A tyrosine on one of the target's helices lay at the heart of this site, touched by both CDR1 and CDR3 of the starting nanobody. The target was a pimeloyl-ACP methyl ester carboxylesterase from Actinomycetota, possibly one domain of it. Every structure and outcome here was computed, and no affinity was measured.

Target sequence: MTQGAYAAVNGIDLYYEIHGAEHPGPPLIMLHGGAYTFHLSFGAVLGSLSAERKVIGVELQGHGHTADSDRPFTIRQCAEDVITLLDQLNIDQADFFGFSLGGLTATEVAVRAPERVRRLVLAASHFGRTRSVAYYSEITDVQLDSPRMPTEEQGAAMIRAYTEVAPNPDGFYEFVPKAQSEVHDFEGWSNEQLARLTMPILIIIGDTDFVRLEHAVDMKQSVPNAQLAILPGTTHLEVIRPDLVLPMVSAFLAQ

Starting nanobody: QVQLVESGGALVQPGGSLRLSCAASGFTSIFSINRWYRQAPGKEREWVAGISGVTGYTSYEDSVEGRFTISRDDARNTVYLQMNSLKPEDTAVYYCTKDQLDLGTWEVTQYWGQGTQVTVSS

The predicted pose of the binder on its target:
């Protein structure tokens, strides 16, 4: 199995890992959540997925092994970095599995370069602030300290994972506000842009995610070819649970 | 709100030692990083050292590594900078800071102390 490598893309050195390189067919591009590393997001499912197919895990600007830079952190730029990586690796088309931030990035790839995306899995992601059905409620979740929000143990795990691998281990506190602001304030895509996403999409959300279930239904209805899975007893940060996600994602991607 | 108060600055001879303290009060959290900065007369403020609340990871600017040690006493909510083998170029006002993360909003607030003067003179 290949260890991690760096690709010079758009002015940064983007970290990626290839697992299951021997497997034929389109790779699965796996994109982590905000403040997460690739392994913290997908470690529980990576072994099973890469046993059956080629997997490419990417760490976006400022996350994990990929250094931040003076370049603005935006979903658009993250998508451009992924597209440039695909070009450098000679990958014409791939499946995508994006968690939260990674879901926004994967969707932006699909909007900008639909021919590069065969099938799209979105876990605990959203379609932005401009949707008439709001994805997030500041009052009910943040101000009331709801159980939908991250626990202290989860917060500590993010910081430990970052510190273990980041080029600047102290950088978490300088970088994280940029990433969370971009995700939180992301405007989304027009109905016209979403209607053109004709590739099959699987939307996965936990029933106790701070992303609203009503918004996930709106996501399903806004694209022409989507399925929706709502996982019982599952929060935002727990969504990549092997017992439920592996069978769904494996079946979806085998088609 | 967090308040930071530095203490321990003094006049010392070259080769001497000094320990700075940064006592925090108010609503504090382990989801934070504490840093020391210094500003010499006529120069820009420069980073000196840092310590993570969650991991205990420490880091140092090259010119002080091996001579300075940052540490924490969680029970006293105090961060220390032990400065050994002091040189005239270490003369500066030393500031402590704390960058504290709110897990609810994911916003980081930076707090600064008032500074404490260190003078290394023969």

Numbering ran sequentially along each chain rather than by an antibody scheme. Around that tyrosine, Tyr173, the target offered the acidic Asp170 and Glu174 and a helical face running from Glu152 to Thr163. Each mutant was built on the best design so far, called the template, and compared with it.

With arginine 35 changed to glutamine in CDR1, the binder was predicted to bind worse. The arginine had formed a salt bridge with the target's Glu174 and a hydrogen bond to the backbone of Asp170. Glutamine, shorter and uncharged, kept no stable contact, suggesting that this acidic patch called for arginine's reach or charge. Arg35 stayed.

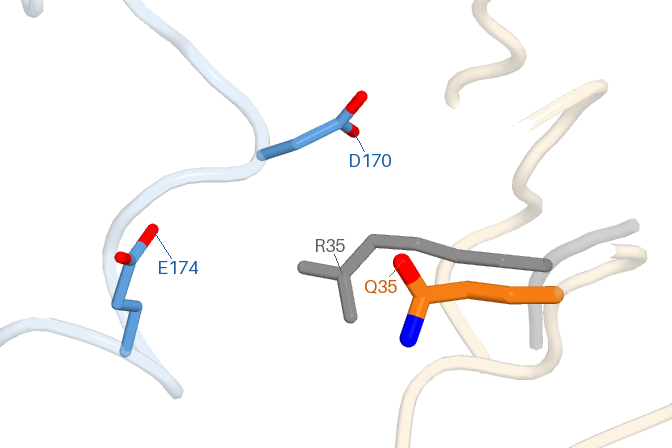
Arginine 35 (gray) to glutamine (orange), with the target's Asp170 and Glu174 in blue. Throughout, dashed lines are the polar contacts of just the one model drawn; the text follows the consensus of the predictions, so the two can differ.

The model indicated that changing phenylalanine 31 to leucine in CDR1 strengthened the interface. Both side chains lay against the target's helical Glu152, Gly155, Ala156 and Ile159. The smaller leucine may have let the loop settle better, since the binder's Ser29 gained a hydrogen bond to Glu152 and Ile30 came to rest against the same residue. In CDR3, Leu103 lost the target's Glu152, Trp106 lost Phe172, and Asp99 now sat near the like-charged Glu174. This mutant became the template.

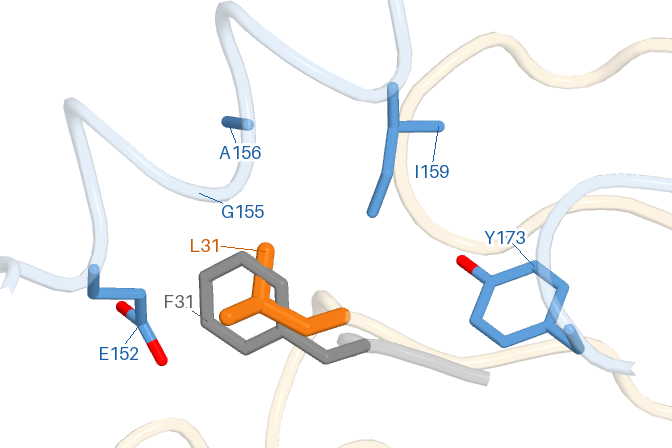
Phenylalanine 31 to leucine, beside the target's Glu152, Gly155, Ala156 and Ile159.

With glycine 104 changed to asparagine in CDR3, the binder's hold was expected to stay about the same. Glycine had only grazed the target's Met149. Asparagine reached Val142, while the binder's Leu103 lost contact with the target's Thr151, so gain and loss may have cancelled. The change was not kept.

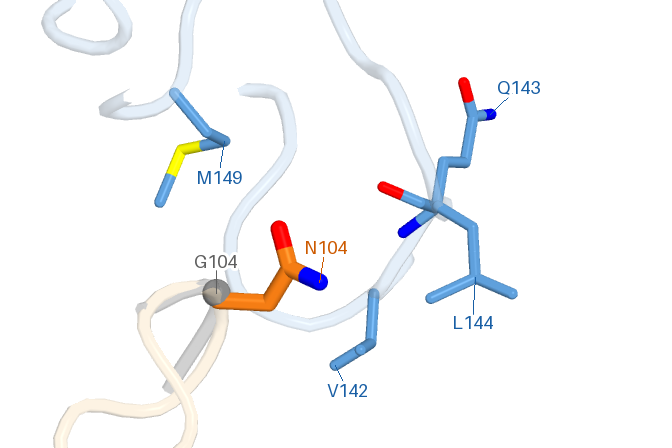
Glycine 104 to asparagine, near the target's Val142, Gln143, Leu144 and Met149.

Once tryptophan 106 in CDR3 was changed to histidine, the predicted interaction was severely undermined. The tryptophan had spanned the target's Ala35, Met158, Val176 and Gln180. Histidine retained only Gln180, and its new hydrogen bond to that residue apparently could not replace the broad nonpolar packing of the larger ring. The template kept Trp106.

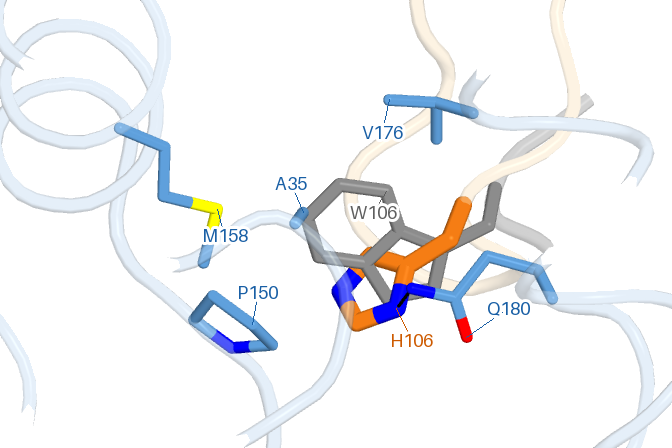
Tryptophan 106 to histidine, among the target's Ala35, Pro150, Met158, Val176 and Gln180.

Changing aspartate 102 to leucine in CDR3 gave a binder predicted to bind about as well as the template. The aspartate had no lasting partner on the target. Leucine found the target's Leu144, but the binder's Leu103 let go of Thr151. The new nonpolar contact brought no evident net benefit, and the change was left out.

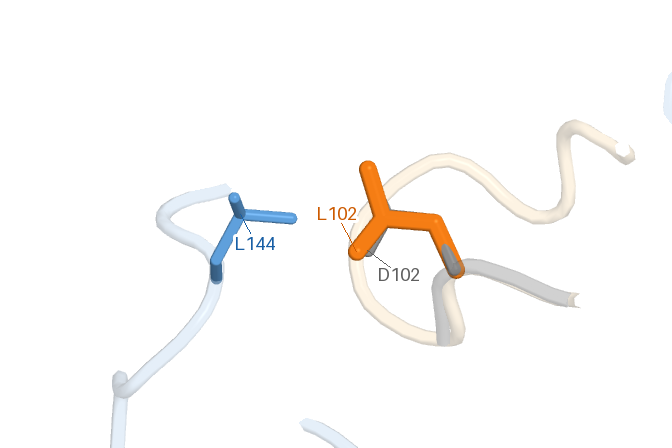
Aspartate 102 to leucine, with the target's Leu144.

According to the model, changing aspartate 102 to tryptophan left the interface about as strong as before. Despite its size, tryptophan made no more stable contact than aspartate had. Elsewhere, the binder's Asp99 no longer sat close to the target's Glu174, and Leu103 again lost Thr151. Position 102 seemed to contribute little, and the template was unchanged.

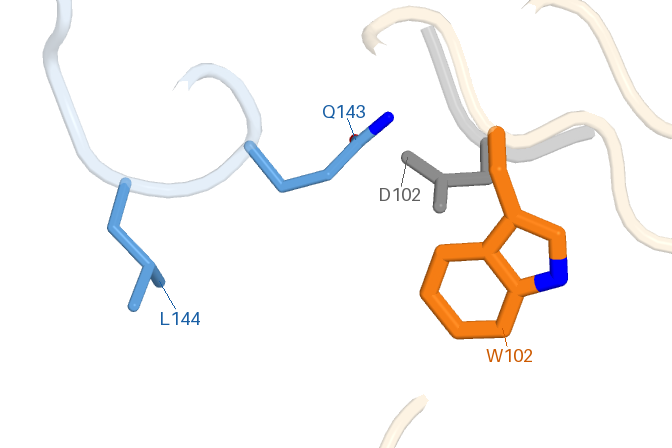
Aspartate 102 to tryptophan, with the target's Gln143 and Leu144.

When valine 54 in CDR2 was changed to tryptophan, the binder's hold was expected to loosen sharply. Valine had nestled against the target's helical Ala156, Ile159 and Arg160. The mutant could not be placed reliably on the target, so there were no new contacts to interpret. A bulky indole probably did not fit where the compact valine had, and Val54 stayed.

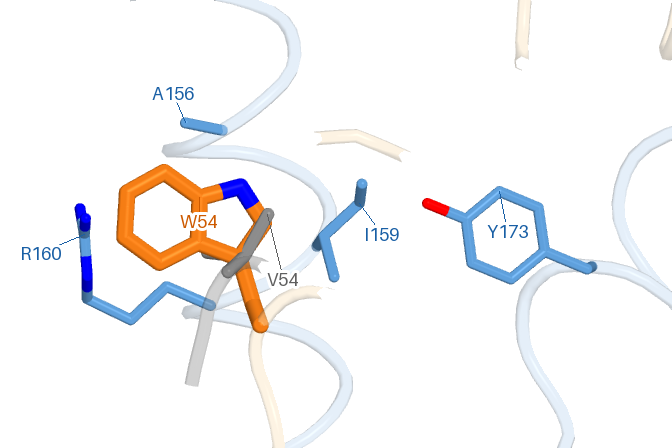
Valine 54 to tryptophan, near the target's Ala156, Ile159, Arg160 and Tyr173.

After glycine 104 was changed to leucine, the computed interaction remained much as in the template. Where glycine had brushed the target's Met149, leucine lay against Gln143, Leu144 and Met149, although the binder's Leu103 lost Thr151. As with asparagine, extra contact from this part of CDR3 brought no predicted advantage, so glycine was retained.

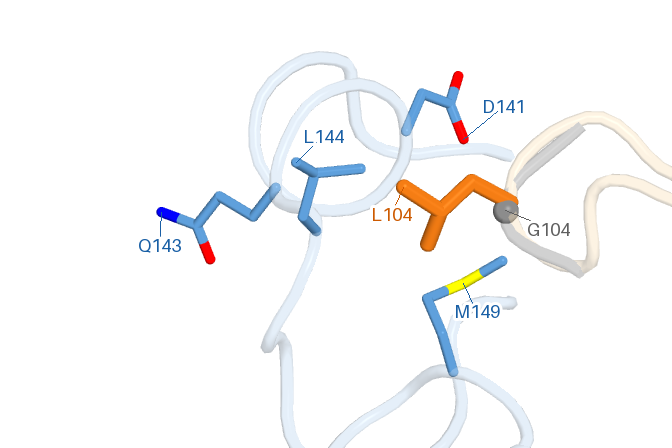
Glycine 104 to leucine, near the target's Asp141, Gln143, Leu144 and Met149.

With leucine 31 changed to aspartate, the binder was predicted to bind far worse. Leucine had covered the target's Glu152, Gly155, Ala156 and Ile159, whereas the mutant had no dependable binding position. Both phenylalanine and leucine had been accommodated here, so the likely problem was a negative charge on a largely nonpolar patch beside a glutamate. Leu31 stayed.

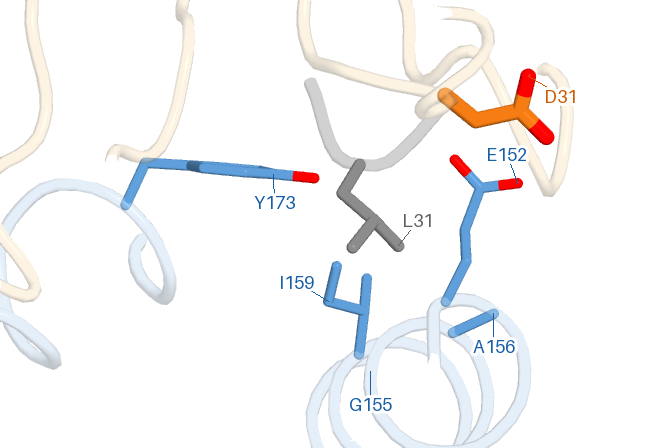
Leucine 31 to aspartate, laid onto the earlier design's pose, with the target's Glu152, Gly155, Ala156 and Ile159.

In the model, changing leucine 101 to lysine in CDR3 greatly weakened the interface. The template's leucine made only glancing contact with the target's Phe172 and Tyr173, yet the mutant yielded no convincing complex. Such light contacts did not explain so large a loss, though burying a charge beside aromatic rings may have been costly. The leucine was kept.

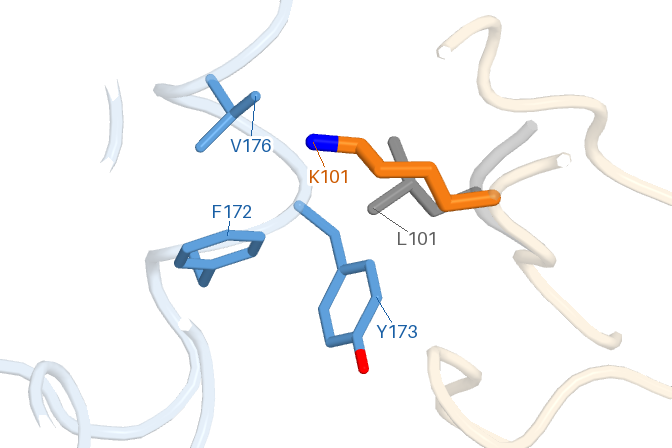
Leucine 101 to lysine, laid onto the earlier design's pose, with the target's Phe172, Tyr173 and Val176.

Provided aspartate 99 in CDR3 was changed to asparagine, the binder's hold was expected to tighten. Aspartate had put a negative charge close to the target's Glu174. Asparagine, similar in size but neutral, formed a hydrogen bond with that glutamate, presumably turning repulsion into attraction. The binder's Arg35 also recovered the hydrogen bond to the target's Asp170 backbone seen in the starting design. This mutant became the template, carrying Leu31 and Asn99.

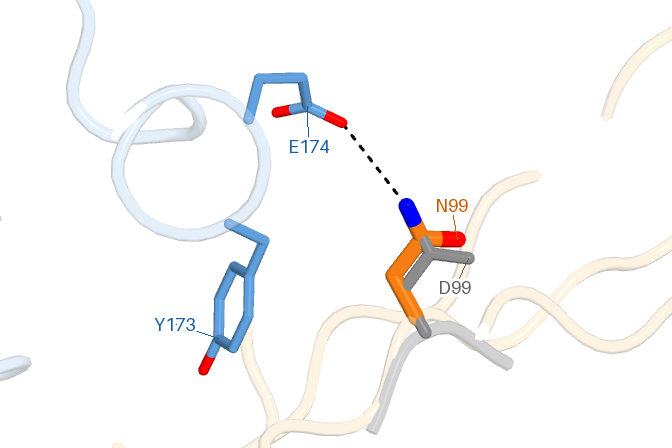
Aspartate 99 to asparagine, beside the target's Tyr173 and Glu174.

Once serine 52 in CDR2 was changed to tyrosine, the modelled interaction was weakened. Serine had scarcely reached the target's Ile159. Tyrosine pressed against Ile159, Thr163, Pro169, Asp170, Phe172 and Tyr173, and hydrogen bonded to the backbones of Pro169, Asp170 and Phe172. The binder's Asn99 and Thr105 gained contacts too, but its Ile33, Tyr57 and Trp106 lost the target's Asp170, Thr163 and Val176, respectively. The ring may have made room for itself at the expense of established packing, and it was not kept.

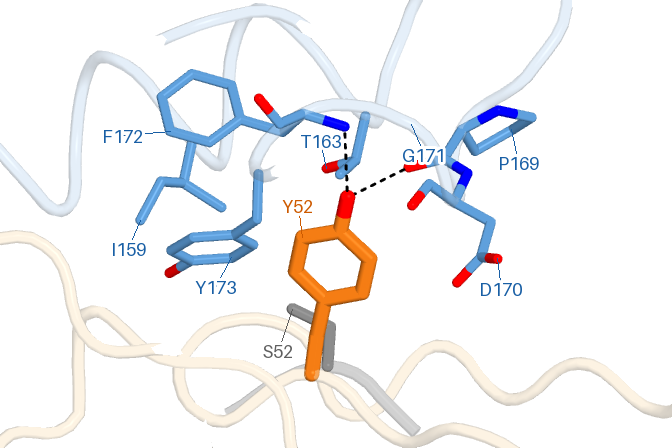
Serine 52 to tyrosine, among the target's Ile159, Thr163, Pro169, Asp170, Phe172 and Tyr173.

With serine 52 changed to aspartate, the binder was predicted to bind better. In place of serine's faint contact with the target's Ile159, aspartate rested against Tyr173 and formed a hydrogen bond with it. The binder's Ile30 traded packing on the target's Glu152 for a backbone hydrogen bond, Thr55 gained Ile159, and Trp106 lost Pro150. A short polar side chain could apparently engage Tyr173 without the crowding suspected for tyrosine. Asp52 joined Leu31 and Asn99 in the template.

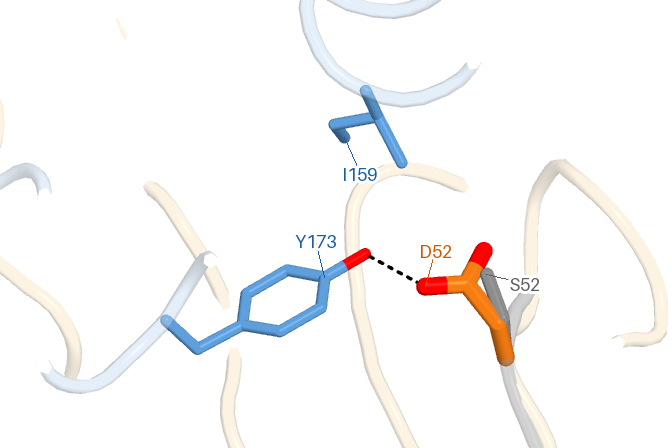
Serine 52 to aspartate, beside the target's Ile159 and Tyr173.

The change of valine 54 to tryptophan was repeated on this template, and the model indicated a much weaker interface. Valine had still been seated on the target's Ala156, Ile159 and Arg160, and tryptophan again left the binder without a trustworthy placement. The same result in both backgrounds pointed to a local limit on size. Val54 remained.

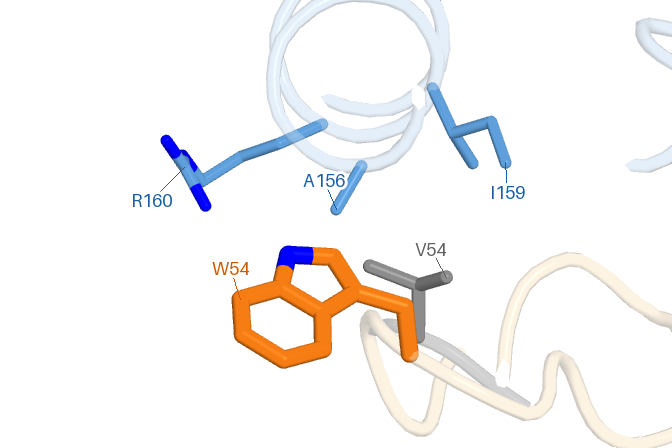
Valine 54 to tryptophan, with the target's Ala156, Ile159 and Arg160.

When serine 32 in CDR1 was changed to tryptophan, the binder's hold was expected to loosen. Both residues made a backbone hydrogen bond to the target's Tyr173, and the binder's Ile30 even regained its packing against Glu152. The contacts did not account for the decline. Ser32 was retained.

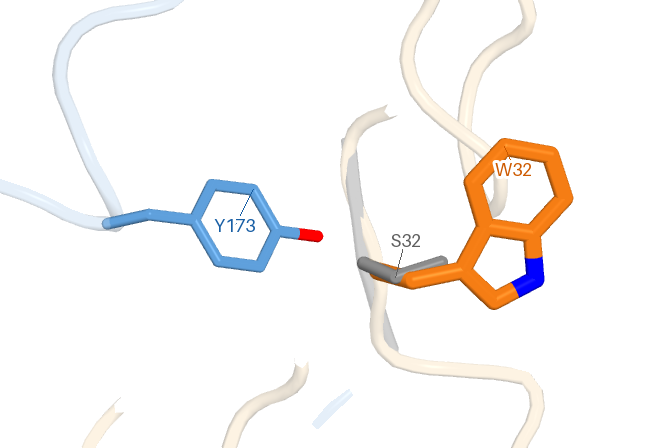
Serine 32 to tryptophan, with the target's Tyr173.

The best design overall combined phenylalanine 31 to leucine, aspartate 99 to asparagine and serine 52 to aspartate. It was predicted to bind far better than the starting nanobody, and its interface was modelled with confidence.

Final nanobody: QVQLVESGGALVQPGGSLRLSCAASGFTSILSINRWYRQAPGKEREWVAGIDGVTGYTSYEDSVEGRFTISRDDARNTVYLQMNSLKPEDTAVYYCTKNQLDLGTWEVTQYWGQGTQVTVSS

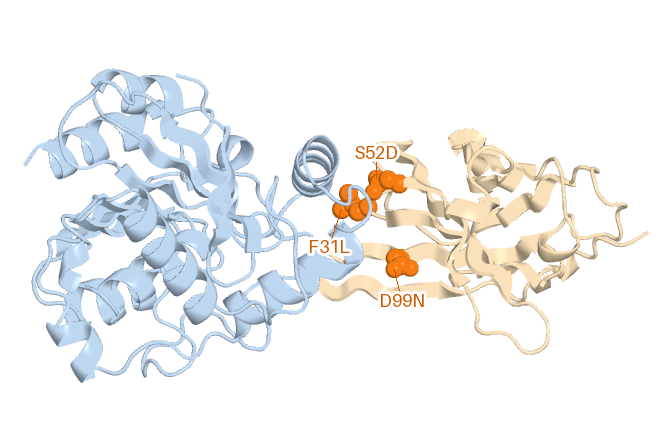
The whole final complex, with the target in pale blue, the binder in pale orange and the side chains that differ from the start as orange spheres.

Against the target's helical face around Ala156 and Ile159, the predictions favored modestly sized nonpolar side chains on the binder, leucine at 31 and valine at 54. The patch around the target's Met158 and Val176 suited the broad ring of Trp106. Around the target's Tyr173, they favored a short hydrogen bond acceptor, Asp52, together with the nonpolar Leu101 and the small Ser32. Facing the target's Asp170 and Glu174, they favored the long, positive Arg35 and a neutral hydrogen bond donor, Asn99. The binder's Ile33, Thr55, Tyr57, Ser59, Leu103 and Val108 also lined the interface but were never varied.

The predictions argued against negative charge at binder positions 31 and 99, lysine at 101, bulky aromatics at 32, 52 and 54, and the smaller replacements tried for Arg35 and Trp106. Positions 102 and 104 tolerated every change tried, but added contact there brought no predicted gain.